A phenylalanine on a loop of the transcription termination/antitermination protein NusG marks the site targeted here, together with nearby leucines, a glycine-rich loop and a helix bearing glutamates and arginines. All structures and outcomes below are computed, not measured.

Target sequence: MESHEKRWYVLHTYSGYENRVKSNLESRAQSMGMEDYIFRVVVPEEEVRQVKDGQAKETIEKTFPGYVLVEMVMTDQAWYIARNTPGVTGFLGSHGGGSKPTPLLPEEVDRIMKRMGTETTVSDIDVKEGDTVKVIAGSFANMTAKVVEVDHEKQKIKATVEMFGRETAAELGFDQIDTF

Starting 70-residue minibinder: SDEVERYARRRLRYHFERQGGYPRSAEELERLFNAFYATALPILAFIYDVPEERVRRILERMREYLRRLQ

This is the structural model for those sequences.
Amino acid sequence: MESHEKRWYVLHTYSGYENRVKSNLESRAQSMGMEDYIFRVVVPEEEVRQVKDGQAKETIEKTFPGYVLVEMVMTDQAWYIARNTPGVTGFLGSHGGGSKPTPLLPEEVDRIMKRMGTETTVSDIDVKEGDTVKVIAGSFANMTAKVVEVDHEKQKIKATVEMFGRETAAELGFDQIDTF
Amino acid sequence: SDEVERYARRRLRYHFERQGGYPRSAEELERLFNAFYATALPILAFIYDVPEERVRRILERMREYLRRLQ
């Protein structure tokens, strides 16, 4: 039995096509008279605050590359229009062989939308492999560490700390170190 | 880490319910799980801000558990 409930679904798109899919789908919904079936189309993005050369910069980055959220009533026609919008490769949770697209849970929608409304700060720490840093928190507080690897995505470093004449490996967050 | 798996199990039940109930054969199980996997992997990685590799391991453990129940 076909549901007339408005639900959120996820479209998979070619990477970099998210905004085009949004525009095209919104346009097709209007031009084909589907305003009562296809409502909001959202590209998950967030403002990312970066510090470069001692200055804060705000940029818009996609938080969910290759995916677009669509609020719609799932009818055959609405499905067809969305699925055949240029740049769309399919609905998530819908594979050939009879599976219907499964809508997002309301709490999933809430969490995705909350991330979009929250400014995320990504600190571009000026630390390189081979640098020496001071540990300011955690089990190694007040010791120095030599940086082995920097993971900017997770905002962590791998470092070695000298303890009792031996080198000990440590994983430290950017918030647990300070540069001299 | 237990939070991600608890959520994944709840999402799987939701998926099965929307697809007409618990799968009745091994073939149906694989088909429905693959569809769930395709959605759950990116969603959970995004919501919990963890690498997809970590989510993948959780989902594969769930798949193996369900296979053993067949």

The binder's first helix runs along target Thr102, Pro103, Leu105 and Glu108, while its second reaches from target Gly93 to Phe64 and Arg115. Each mutant alters the running best binder, initially the starting design.

## R10D and H15F

Together, R10D and H15F leave predicted binding essentially unchanged. In the first helix, Asp10 gives up the salt bridge to target Glu107, and Phe15 rests against target Thr102 instead of hydrogen-bonding to it. The binder shifts and its Asp49 pairs with target Arg115, which may compensate. Neither mutation is kept.

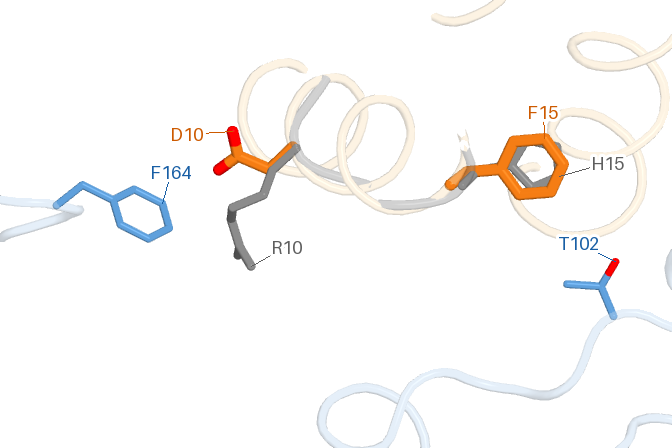
H15F and R10D near target Thr102 and Phe164, with the old binder overlaid on the new pose, old side chains gray, new ones orange and target residues blue. These views use one predicted model apiece and draw its polar contacts as dashes; the discussion ignores those that don't recur across predictions.

## H15N and I43M

The mutant carrying H15N and I43M scores below the running best. Previously, binder His15 hydrogen-bonds to target Thr102, and Ile43 sits against target Phe64, Leu104 and Glu108. The mutant cannot be placed reliably, and the cost cannot be assigned to either mutation.

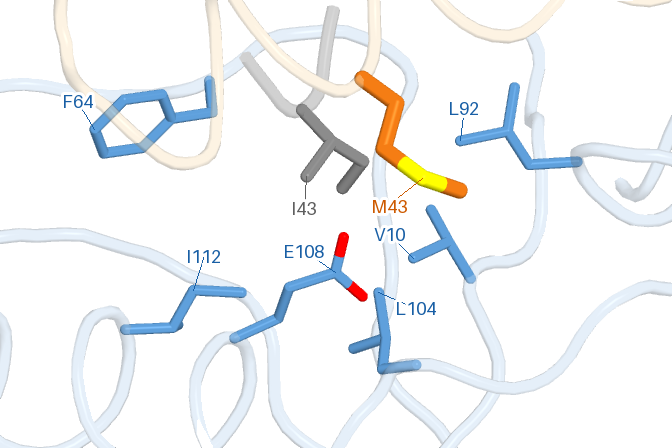
I43M among target Phe64, Leu104 and Glu108.

## A35G

A35G improves predicted binding and becomes the running best. This second-helix alanine lies against target Gly93, which the glycine only grazes. Removing the methyl group may ease a tight approach to the loop, although no new contact accounts for the gain.

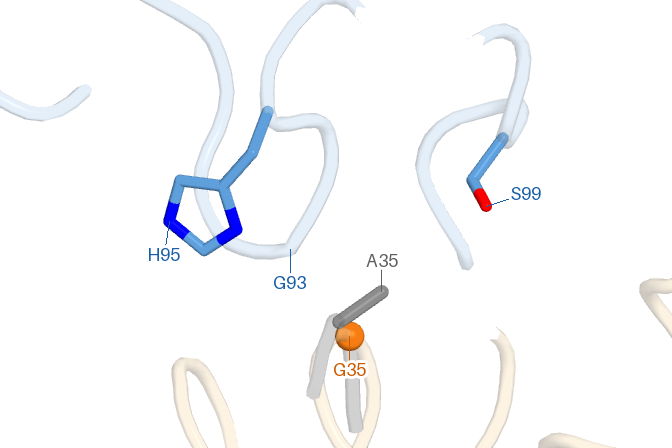
A35G beside target Gly93, His95 and Ser99.

## I43V

With I43V, predicted binding stays about the same, so isoleucine remains. The shorter valine loses target Phe64 but still meets Leu104 and Glu108, suggesting that a compact, beta-branched side chain suffices here.

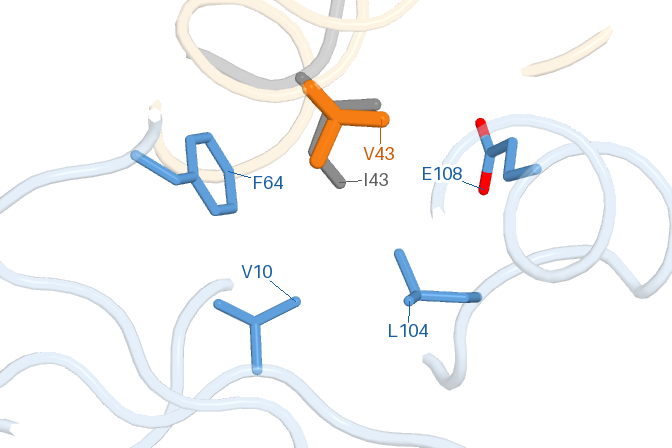
I43V with target Val10, Phe64, Leu104 and Glu108.

## A38L and I47V

The calculation disfavors the second-helix pair A38L and I47V. Position 38 stays at the fringe of the interface, and Val47 keeps contact with target Glu108 and Arg111. Binder Tyr14 and Tyr48, however, lose hydrogen bonds to the target's Pro103 backbone and Arg111, respectively. New contacts, including a salt bridge from binder Glu3 to target Arg111, apparently fail to compensate.

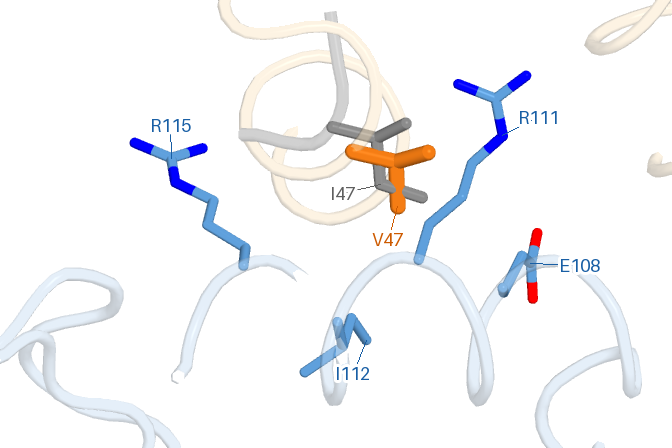
I47V facing target Glu108, Arg111, Ile112 and Arg115.

## A38V

A38V reduces predicted binding. Like alanine, valine only brushes target Leu92 and Gly93, so local contacts explain little. Binder Tyr14 again loses its hydrogen bond to target Pro103, hinting that bulk at position 38 disturbs how the helices sit.

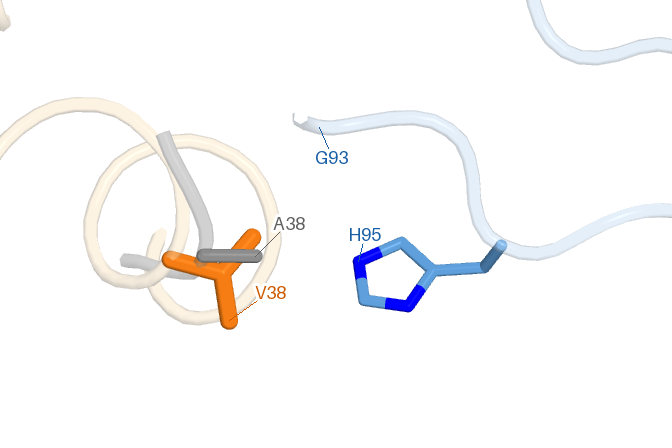
A38V near target Gly93 and His95.

## Y14K

Y14K scores below the running best. The tyrosine covers target Thr102, Pro103 and Leu105 and hydrogen-bonds to the Pro103 backbone, whereas lysine retains only Leu105. Binder His15 and Gln19 also lose hydrogen bonds to this loop, so the ring probably helps seat the whole stretch of helix.

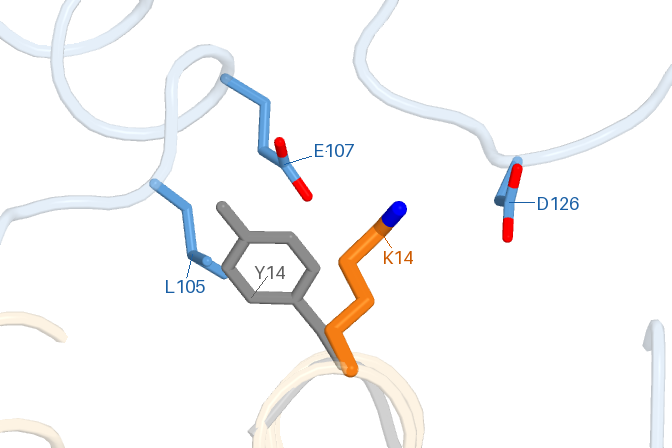
Y14K near target Leu105 and Glu107, with the old binder overlaid on the new pose.

## R18Y and L32M

Combining R18Y and L32M greatly improves predicted binding, and both are carried forward. Tyr18 keeps the first helix's contacts with target Thr102 and Pro103 while removing a positive charge close to target Arg7. In the second helix, Met32 reaches target His95, where leucine has no lasting contact. Binder Gln19 also gains a hydrogen bond to the backbone of target Gly93. Relief of repulsion and added packing are both plausible causes, but this mutant does not separate them.

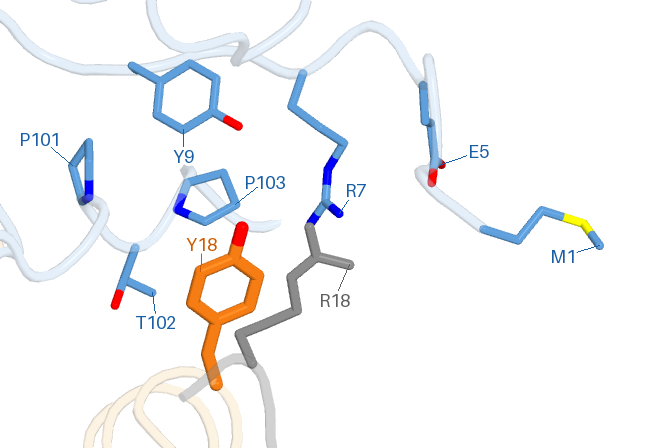
R18Y with target Arg7, Tyr9, Thr102 and Pro103.

## I43R

I43R is strongly disfavored by the calculation. No dependable binding geometry emerges. Isoleucine's partners include target Phe64 and Leu104, and a long, charged side chain probably fits poorly between them, even with Glu108 nearby.

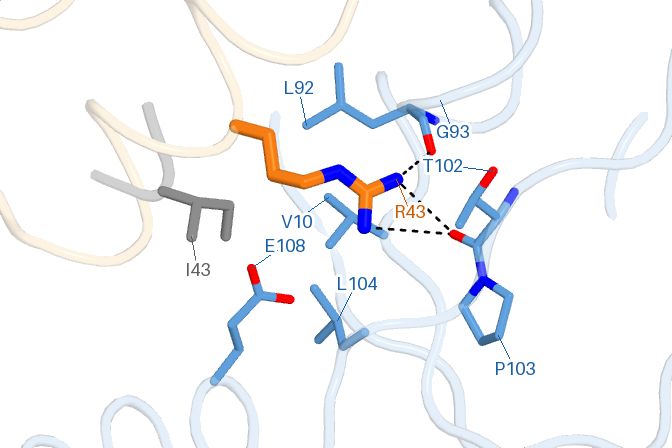
I43R with target Leu92, Leu104 and Glu108.

## I47L

I47L scores about level with the running best and is not kept. Leucine reproduces the packing against target Glu108 and Arg111, and the hydrogen bond from the binder backbone to Arg111 persists. Either isomer seems to suit the aliphatic stems of these charged residues.

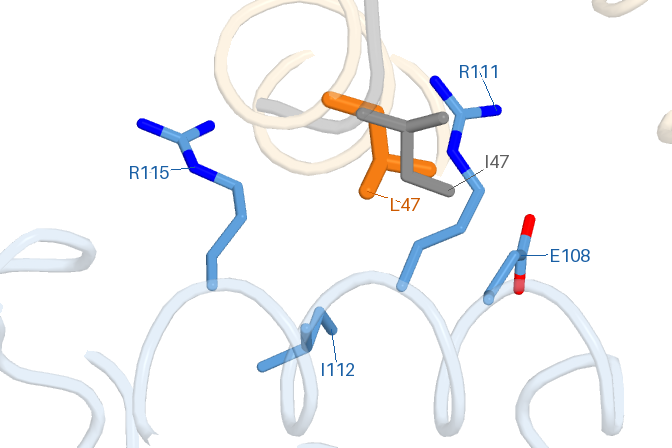
I47L beside target Glu108 and Arg111.

## Y18S

Y18S sharply reduces predicted binding. Serine touches and hydrogen-bonds to target Thr102 but no longer reaches Pro103, and the backbone of binder Ile47 loses its bond to target Arg111. Since serine is also neutral, tyrosine evidently offers more than the absence of charge, most likely a ring against the proline.

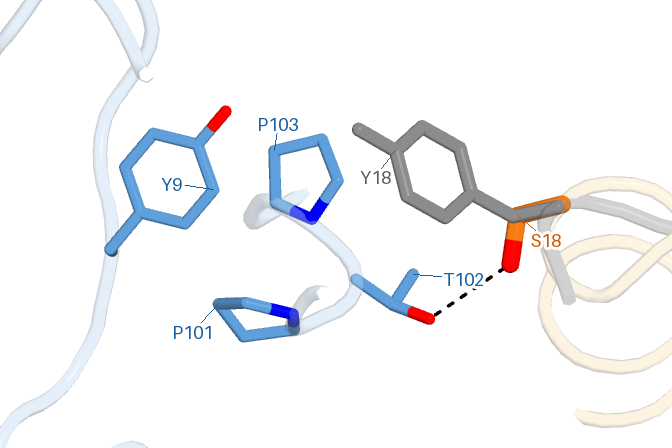
Y18S near target Tyr9, Thr102 and Pro103.

## R11Y

The R11Y mutant scores far below the running best. In the first helix, tyrosine lies against target Leu105 and Glu108 but cannot replace arginine's salt bridge to Glu108. Binder Tyr7 and Tyr14 also lose hydrogen bonds to target Glu108 and Pro103, respectively. Despite gains elsewhere, the charge pair appears important for holding this helix in place.

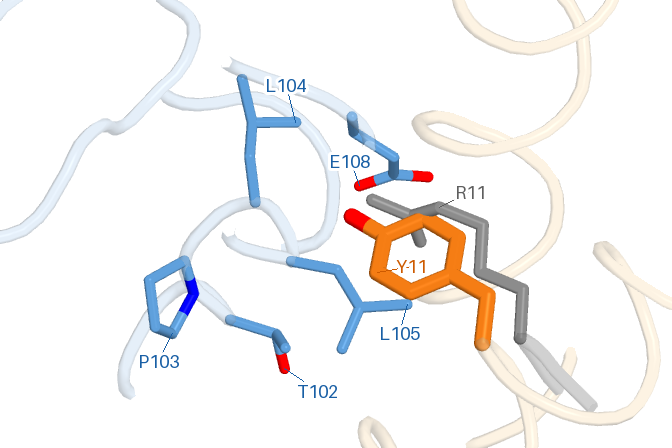
R11Y with target Pro103, Leu105 and Glu108.

## F46Y

F46Y is favored by the calculation and joins the running best. Near the end of the second helix, the ring keeps target Phe64 and Ile112 while trading packing against Thr63 and Arg115 for Pro44 and Lys62. Binder Asp49 gains a salt bridge to target Lys62. The hydroxyl shows no hydrogen bond of its own, so the benefit may come from this repositioning.

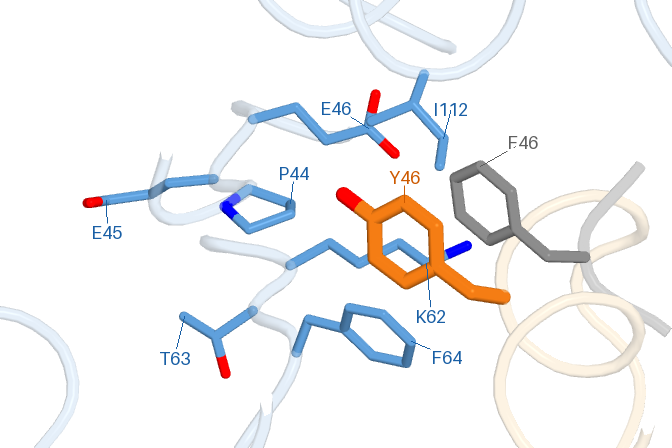
F46Y among target Pro44, Lys62, Phe64 and Ile112.

## M32H

After M32H, predicted binding is effectively unchanged, and methionine stays. Histidine maintains the contact with target His95 and adds a hydrogen bond to it, whose value may be offset by the cost of shedding water.

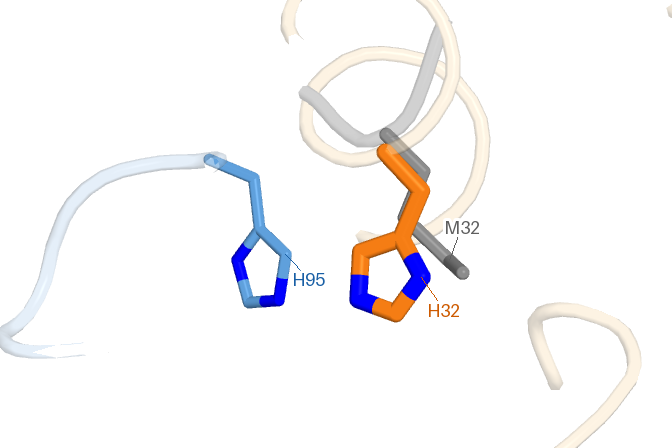
M32H next to target His95.

## I43F

I43F leaves predicted binding much reduced. Phenylalanine still meets target Phe64 and Leu104 but exchanges Glu108 for Ile112. Binder Tyr46 loses target Pro44 and Lys62, and binder Asp49 loses its salt bridge to that lysine. The larger ring probably crowds the hydrophobic patch and displaces its neighbors.

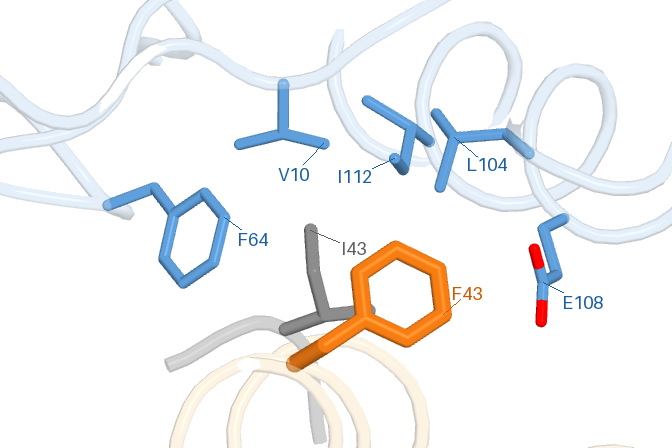
I43F among target Phe64, Leu104, Glu108 and Ile112.

## Q19S

The calculation disfavors Q19S. From the first helix, glutamine hydrogen-bonds to target Thr102 and the Lys100 backbone. Serine seems too short to do so and only skims target His95 and Thr102.

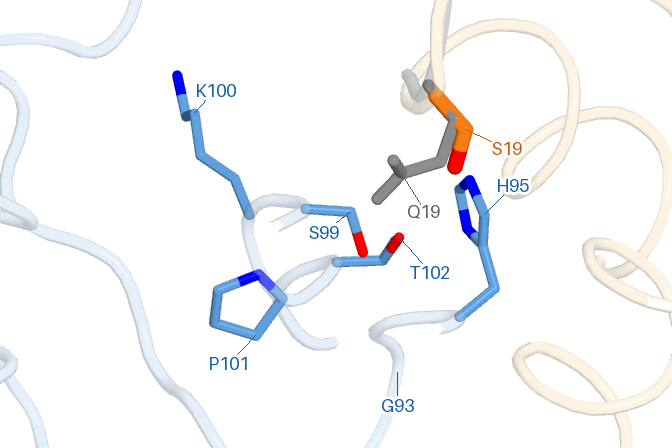
Q19S near target His95, Lys100 and Thr102.

## H15L

H15L scores far below the running best. Leucine cannot form histidine's hydrogen bond to target Thr102 and hardly reaches that residue. Binder Tyr14 and Tyr18 lose their packing there too, and Tyr14 its bond to target Pro103. Phenylalanine is tolerated in the earlier mutant with R10D, so a flat ring may matter as well as the hydrogen bond.

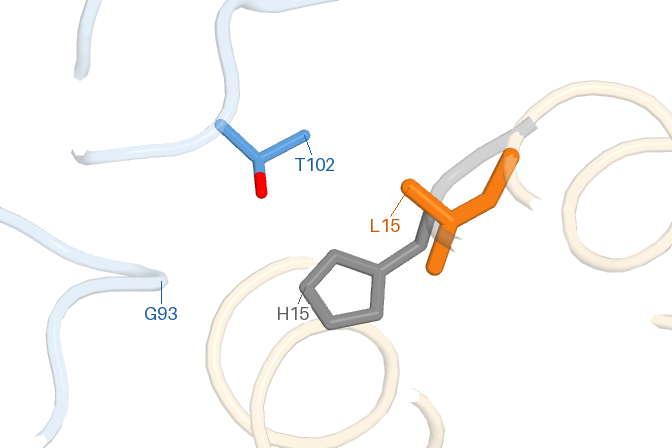
H15L beside target Gly93 and Thr102.

## R10L

R10L makes no appreciable difference to predicted binding and is not adopted. The salt bridge to target Glu107 gives way to a glancing contact with Leu105, suggesting that this charge pair contributes little.

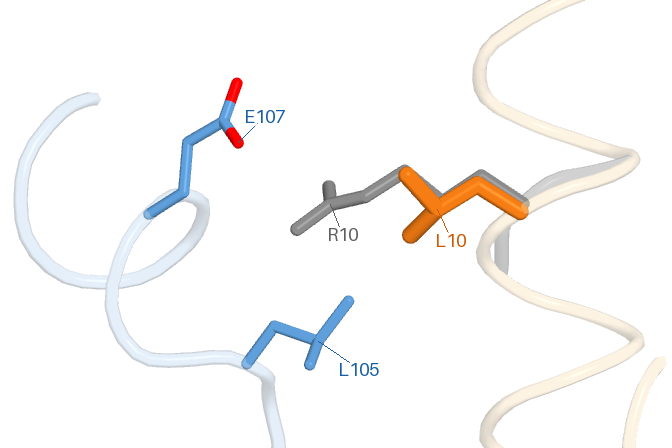
R10L near target Leu105 and Glu107.

## The overall best design

The best design carries A35G, R18Y, L32M and F46Y. It scores far above the start, and its interface is predicted with confidence.

Final sequence: SDEVERYARRRLRYHFEYQGGYPRSAEELERMFNGFYATALPILAYIYDVPEERVRRILERMREYLRRLQ

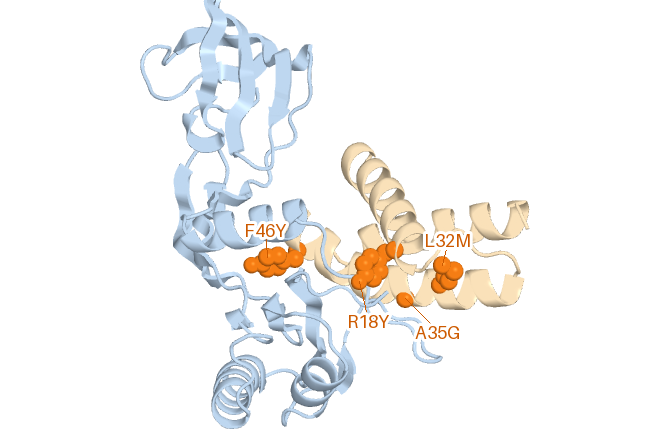
The final complex, with the target pale blue, the binder pale orange and side chains that differ from the start as orange spheres.

## What NusG wants from a binder

On the binder's first helix, the predictions favor tyrosines at 14 and 18 against target Thr102 and Pro103, with His15 and Gln19 hydrogen-bonding to the same loop. They also favor keeping the salt bridge from Arg11 to target Glu108, whereas the one from Arg10 appears dispensable.

On the second helix, they favor isoleucine or valine at 43 against target Leu104, tyrosine at 46 beside target Phe64, and isoleucine or leucine at 47. Near the target's glycine-rich loop, small residues fare best, with glycine at 35 and alanine at 38, while methionine or histidine at 32 can reach target His95.

The calculations argue against aromatic bulk or positive charge at binder position 43, larger side chains at 38, lysine at 14, leucine at 15, and shortening 18 or 19 to serine.